Designing a minibinder for the repressor AseR

The target is the HTH-type transcriptional repressor AseR from Bacillota: MVPVESSPSAKVNGDMAAAFKALSDGTRLGVLRMLTSGELCACELLEGFHISQPTLSYHMNMLCGAGLVNARRDGAWVHYSLNRERLRAVRAQLDEIIDDNGSNGDDHKWCCSGGSMTSC

The starting binder has this sequence: SPPMDFDKDAKDYLPVYLAKKEENGGDKAATIAELKKNFREYGNYKMSEEDFDELMKRVVALA

The predicted pose of the binder on its target:
Amino acid sequence: MVPVESSPSAKVNGDMAAAFKALSDGTRLGVLRMLTSGELCACELLEGFHISQPTLSYHMNMLCGAGLVNARRDGAWVHYSLNRERLRAVRAQLDEIIDDNGSNGDDHKWCCSGGSMTSC
Amino acid sequence: SPPMDFDKDAKDYLPVYLAKKEENGGDKAATIAELKKNFREYGNYKMSEEDFDELMKRVVALA
């Protein structure tokens, strides 16, 4: 048995949970959509939302803290861009869950039918 | 640009404060400190730290 950070499964689940926490907000998803076309500053992002600068700052902290967005300082302004490599890594983790052709018979499949667990 | 409307901005920010406070187990002081740190880190725009402190006073009064 190893500590949580040494376990590959526990580390992957922790990284995935942190990324999905950052994604679990309509404004943050909207920010990501705005950034698809390239780098934007805070003022350009604010034009897309009816929120205050401190509220945007909070959302950007969540996205940058999870590694989903990069921040680049340019004088008094901050410019934001997608971290596409990190986003692709999050997508790949979901693909591992969704992949319905990965099992070769070693996995146990359990079904819930009528409140009973049965092997499929 | 127009003068700052702290009452409007406090109502907008209130959900952020409440969500973070719940995350922190209701710890008001820890929540305010964390949000101010985040403001300093990502707040390179027109609101000063003094403005943020006033905003937070109003947010807490609404909570």

All structures and effects on binding described here are computed predictions, not measurements.

What happens on changing the binder's leucine 35 to lysine? The swap is expected to hurt. Leu35, in the second helix, packs against target Tyr58, and the variant has no reliably modelled binding pose. A charged side chain is probably a poor partner for that aromatic ring. The starting design remains the parent sequence.

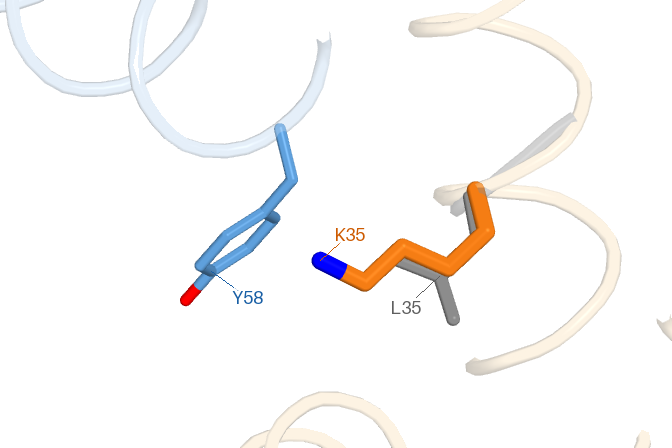
Leucine 35 to lysine beside target Tyr58, overlaid on the earlier pose, with the old side chain gray, the new one orange and target residues blue. The close-ups each come from a single predicted structure, whose polar contacts are dashed; some don't hold up in repeat predictions, and the text doesn't count them.

What about tyrosine 42 to leucine together with asparagine 44 to phenylalanine? Predicted binding is about the same, and neither loop swap is kept. Tyr42 lies against target Asn61 and Cys64 and makes a backbone hydrogen bond to Ser57, whereas leucine only packs against Ser57. Position 44 goes from grazing target Ala76 and Trp77 to grazing Gln53. Binder Tyr45 gains a backbone hydrogen bond to Gln53 while Asp12 loses touch with target Ile51, so gains and losses may cancel.

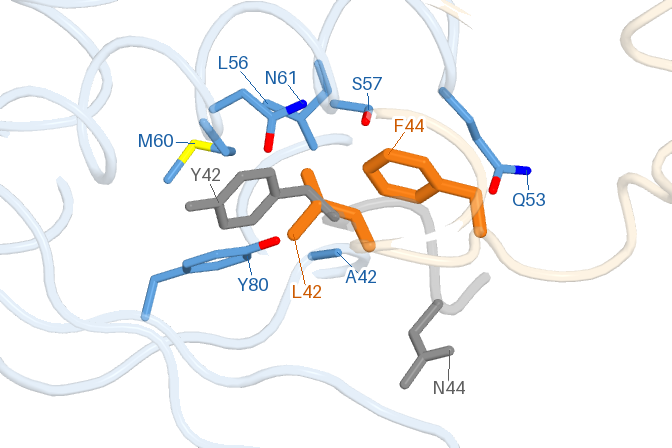
Tyrosine 42 to leucine and asparagine 44 to phenylalanine, with target Gln53, Ser57, Asn61 and Tyr80.

How does glutamate 23 to aspartate fare alongside leucine 35 to phenylalanine? This variant is predicted to bind worse and is set aside. In the parent sequence, Glu23 of the first helix forms a salt bridge with target Lys21, and Leu35 meets Tyr58. Aspartate may fall short or phenylalanine may be too bulky, but no dependable pose emerges, and the effects cannot be separated.

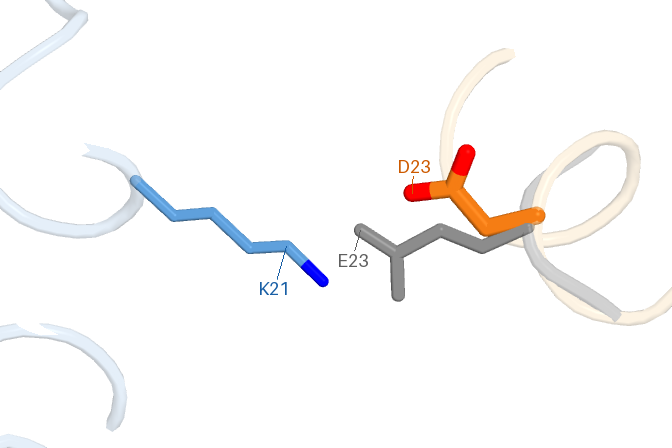
Glutamate 23 to aspartate beside target Lys21, overlaid on the earlier pose.

And aspartate 12 to tyrosine with asparagine 38 to serine? The pair is predicted to destabilize the complex and is dropped. Asp12, in the first helix, packs against target Ile51 and Ser52 and hydrogen bonds to Thr55 and to both the side chain and backbone of Ser52. Asn38, in the second helix, hydrogen bonds to target Asn61. The variant's placement is uncertain, and disturbing either polar contact could be responsible.

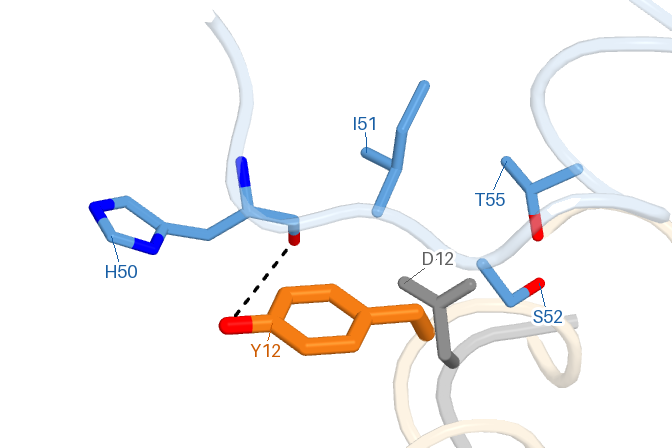
Aspartate 12 to tyrosine, with target His50, Ile51, Ser52 and Thr55.

What does tyrosine 13 to phenylalanine do? It is expected to make little difference, so the parent sequence stands. Both rings pack from the first helix against target Pro54 and Thr55, which suggests that the hydroxyl is dispensable.

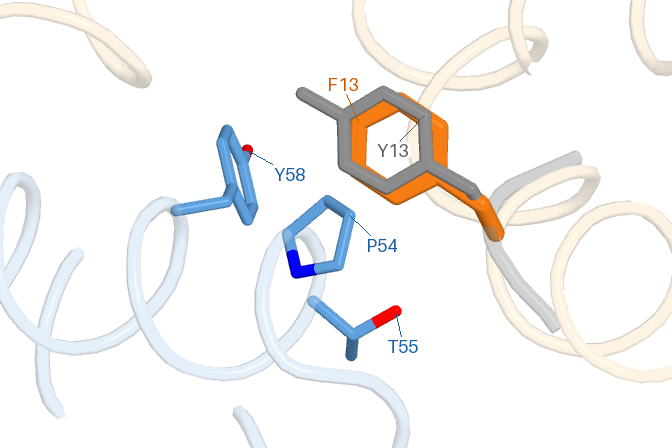
Tyrosine 13 to phenylalanine, with target Pro54, Thr55 and Tyr58.

What comes of asparagine 44 to glycine? The swap is expected to help, and the variant becomes the parent sequence. Asparagine only brushes target Ala76 and Trp77, and glycine only brushes Ser57. Binder Asn38 actually loses its contacts with target Asn61, and Glu41 its backbone hydrogen bond to target Arg73. The contacts do not explain the gain, though glycine may let the loop turn more comfortably.

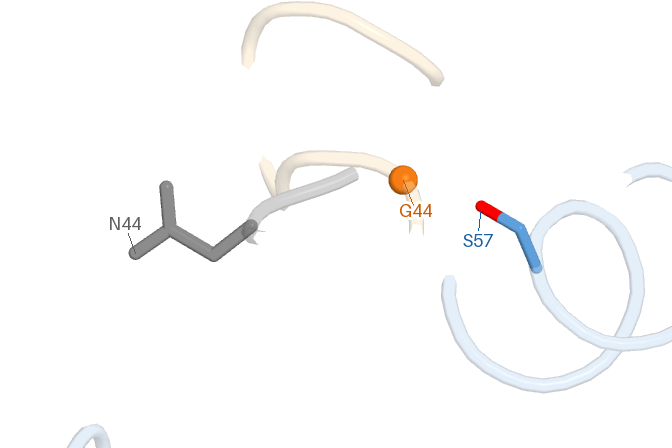
Asparagine 44 to glycine near target Ser57, with the old binder overlaid on the new pose.

How does the complex respond to aspartate 9 to glutamate? Binding is predicted to be far worse, and the swap is discarded. Asp9, in the first helix, sits against target Ser52 and Pro54, but the glutamate variant cannot be placed with confidence. The charge is unchanged, so the extra length is the likely problem.

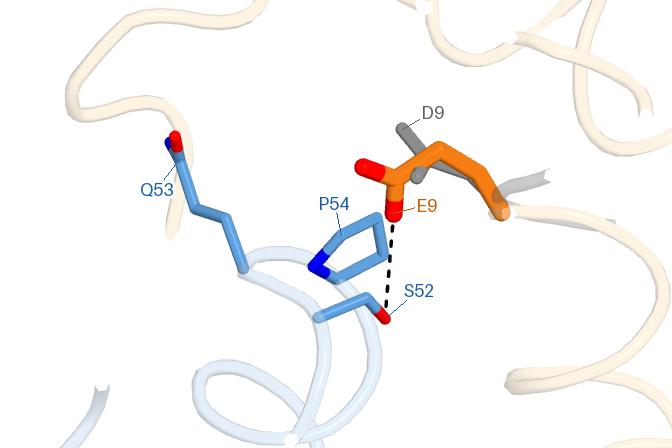
Aspartate 9 to glutamate, with target Ser52, Gln53 and Pro54.

What about aspartate 12 to threonine? This is expected to hurt badly and is not kept. The aspartate hydrogen bonds to target Ser52 and Thr55, while the variant has no trustworthy pose. A lone hydroxyl probably cannot replace a carboxylate that accepts several hydrogen bonds at once.

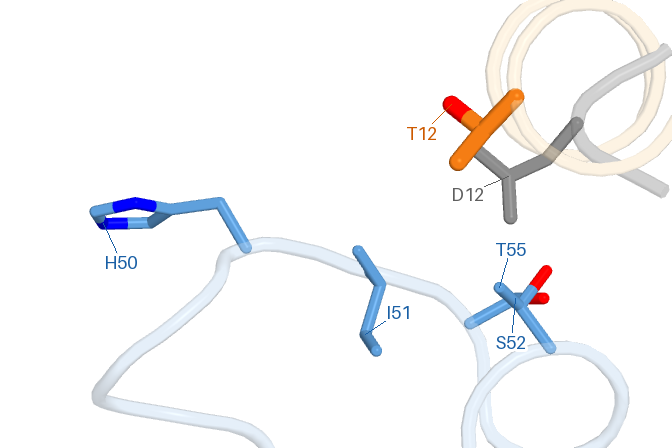
Aspartate 12 to threonine, with target His50, Ile51, Ser52 and Thr55.

What follows from lysine 46 to aspartate? The swap is predicted to stabilize the complex greatly and enters the parent sequence. Lysine packs from the loop against target Ala76, whereas aspartate merely skims Ala76 and Gln53, and binder Asn38 now rests against target Tyr58. These modest changes hardly account for so large a gain. Removing a long, positive side chain may suit a part of the target that includes Arg73.

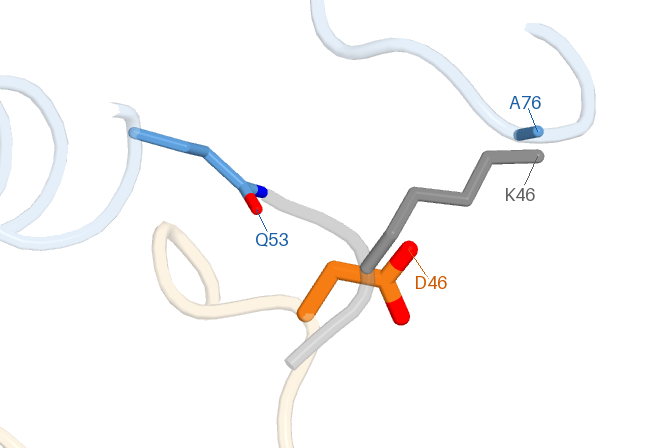
Lysine 46 to aspartate, with target Gln53 and Ala76.

How do glutamate 41 to lysine and serine 48 to threonine work together? The variant is predicted to bind better, and both loop swaps are carried forward. Glu41 has no lasting target contact, Lys41 just grazes target Asn61, and position 48 makes no consistent contact either way. Elsewhere, binder Phe39 and Tyr42 gain backbone hydrogen bonds to target Ser57 and Tyr80 respectively, while Asn38 leaves Tyr58. The loop may be better seated, but neither swap can be credited alone.

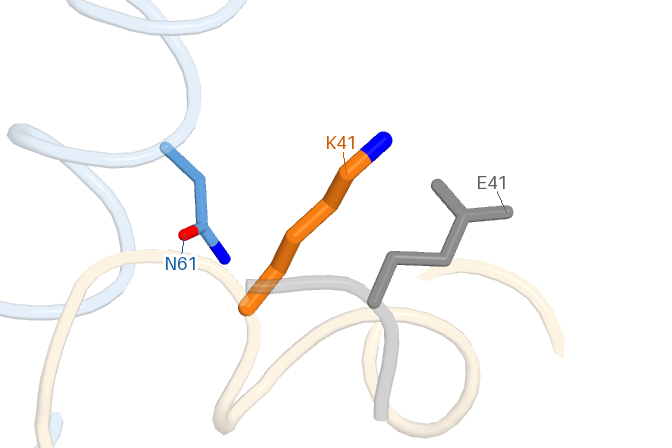
Glutamate 41 to lysine near target Asn61, with the old binder overlaid on the new pose.

What if aspartate 12 to glutamine is combined with tyrosine 42 to serine? Predicted binding is much worse, and the parent sequence is retained. Gln12 preserves the hydrogen bonds to target Ser52 and Thr55, though without the charge. Tyr42 by now covers target Asn61, Cys64, Gly65 and Ala71, whereas serine touches only Tyr80 and lacks the backbone hydrogen bond to it. Binder Tyr45 also leaves target Arg73. The lost ring is a plausible cause, but glutamine may contribute.

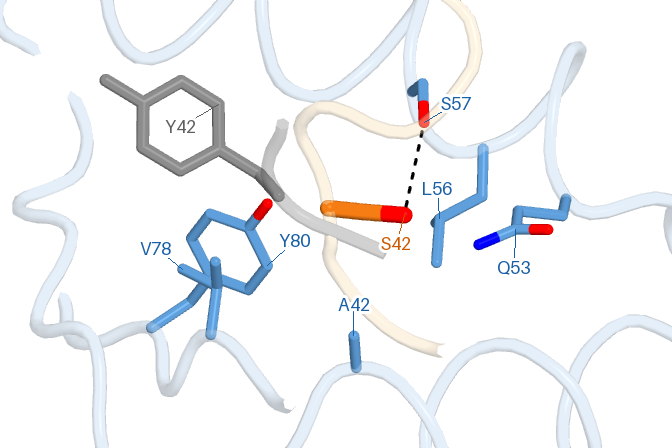
Tyrosine 42 to serine, with target Gln53, Ser57, Val78 and Tyr80 and the old binder overlaid on the new pose.

What does aspartate 12 to tyrosine do on its own? It is predicted to destabilize the complex severely and is left out. No convincing pose replaces the one in which aspartate bonds to target Ser52 and Thr55. As with threonine, the side chain probably cannot reproduce those hydrogen bonds, and the ring may also crowd the site.

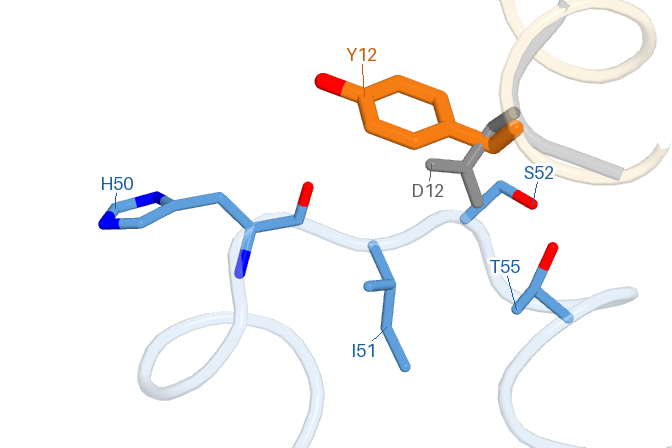
Aspartate 12 to tyrosine, overlaid on the earlier pose, with target His50, Ile51, Ser52 and Thr55.

And aspartate 46 to histidine? The predicted effect is roughly neutral, so aspartate stays. Histidine packs against target Gln53, which aspartate only skims, but binder Arg40 comes close to the like-charged target Arg73. A negative charge at position 46 appears unnecessary, so the earlier gain may owe more to removing lysine.

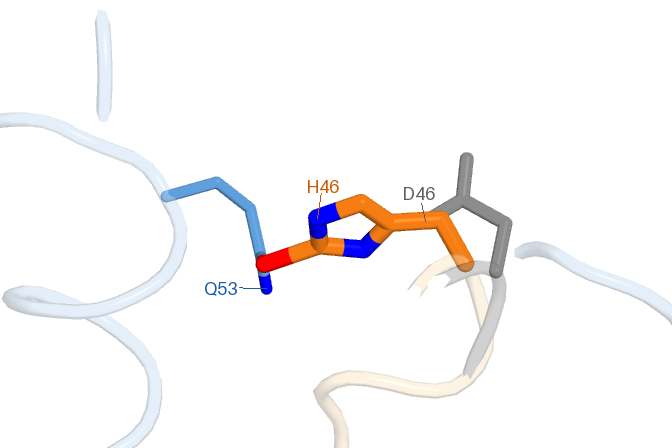
Aspartate 46 to histidine beside target Gln53.

What results from leucine 35 to glutamine plus tyrosine 42 to glutamine? Together they are expected to hurt greatly, and neither is adopted. Gln35 scarcely reaches target Tyr58. Gln42 touches target Ser57 and Asn61 and hydrogen bonds to Tyr80, but gives up Cys64, Gly65 and Ala71. Binder Asn38 and Phe39 lose backbone hydrogen bonds to target Asn61 and Ser57, and Tyr45 shifts from target Arg73 to Gln53. Reduced nonpolar packing at either position could explain the decline.

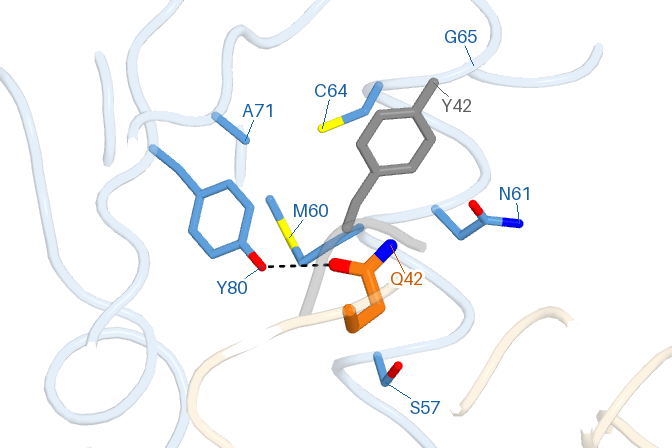
Tyrosine 42 to glutamine, with target Ser57, Asn61, Cys64, Gly65, Ala71 and Tyr80.

How about valine 16 to methionine with leucine 55 to valine? The variant is predicted to bind far worse and goes no further. Val16, in the first helix, packs against target Tyr58, and Leu55, in the third, against Pro54. The variant's pose is unresolved, so it is unclear whether the longer methionine, the shorter valine or both spoil the fit.

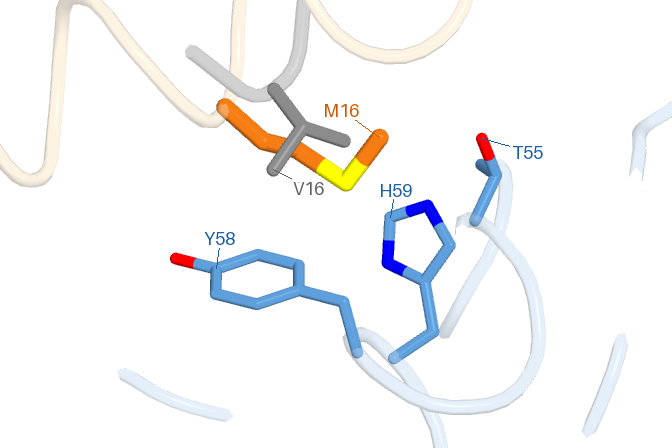
Valine 16 to methionine, with target Thr55, Tyr58 and His59.

What is the effect of glutamate 23 to phenylalanine? A large loss of stability is predicted for the complex, and glutamate stays. The salt bridge to target Lys21 gives way to a glancing contact. That charge pairing probably matters, especially with the binder's own Lys20 nearby.

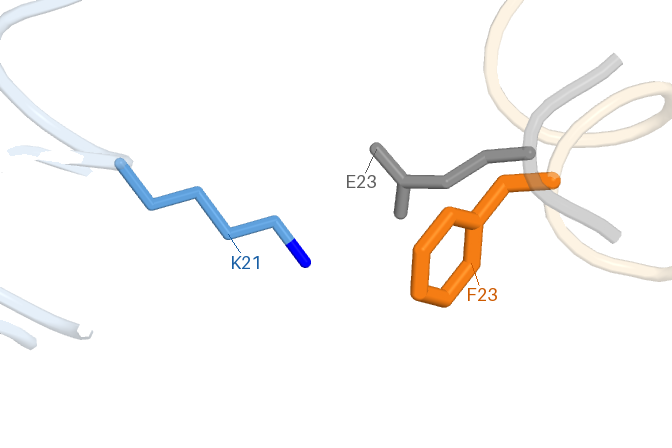
Glutamate 23 to phenylalanine beside target Lys21.

What happens with aspartate 46 to glycine? The swap is expected to hurt, leaving the parent sequence unchanged. The light touch on target Gln53 disappears. Binder Phe39 and Tyr42 lose their backbone hydrogen bonds, and Tyr42 leaves target Cys64, although Asn38 and Gly43 gain hydrogen bonds to target Asn61 and Ser57. Since histidine is tolerated here, the likelier cause is a loosened loop rather than the lost charge.

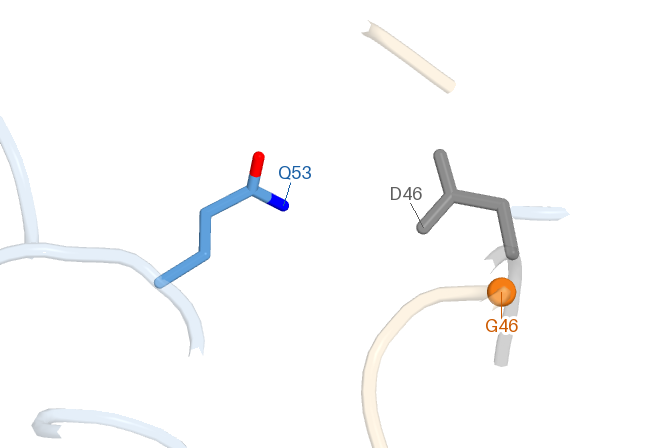
Aspartate 46 to glycine beside target Gln53.

The best design overall carries glutamate 41 to lysine, asparagine 44 to glycine, lysine 46 to aspartate and serine 48 to threonine. It has a confidently modelled interface and is predicted to bind far better than the starting binder.

Its sequence is: SPPMDFDKDAKDYLPVYLAKKEENGGDKAATIAELKKNFRKYGGYDMTEEDFDELMKRVVALA

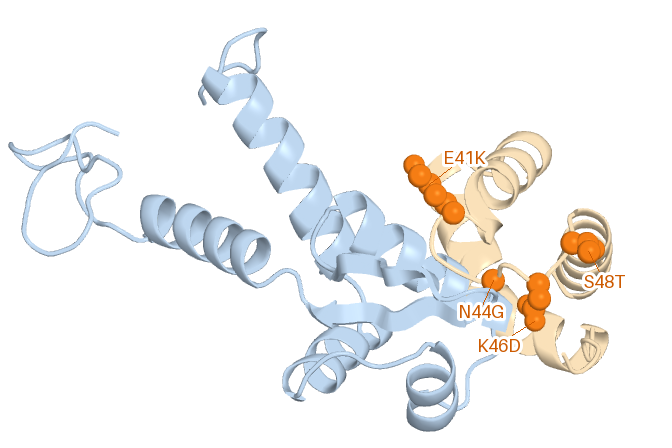
The whole final complex, with the target pale blue, the binder pale orange and side chains that differ from the start as orange spheres.

What, then, does AseR want from a binder? The predictions favor aspartates at binder positions 9 and 12, fitted against target Ser52 and its neighbors, and a glutamate at 23 to pair with target Lys21. They favor nonpolar packing around target Pro54 and Tyr58, supplied by tyrosine or phenylalanine at 13 and by Val16, Leu35, Met47 and Leu55, though of these only 13 and 35 are tested singly. Binder Tyr42 covers the target patch around Cys64; leucine is tolerated there in an early paired swap, while variants with serine or glutamine fare poorly.

The predicted gains all come from loop positions that touch the target lightly or not at all: glycine at 44, aspartate or histidine at 46, and Lys41 with Thr48. The predictions argue against lengthening Asp9, putting threonine or tyrosine at 12, removing the charge at 23, placing lysine at 35, and using lysine or glycine at 46.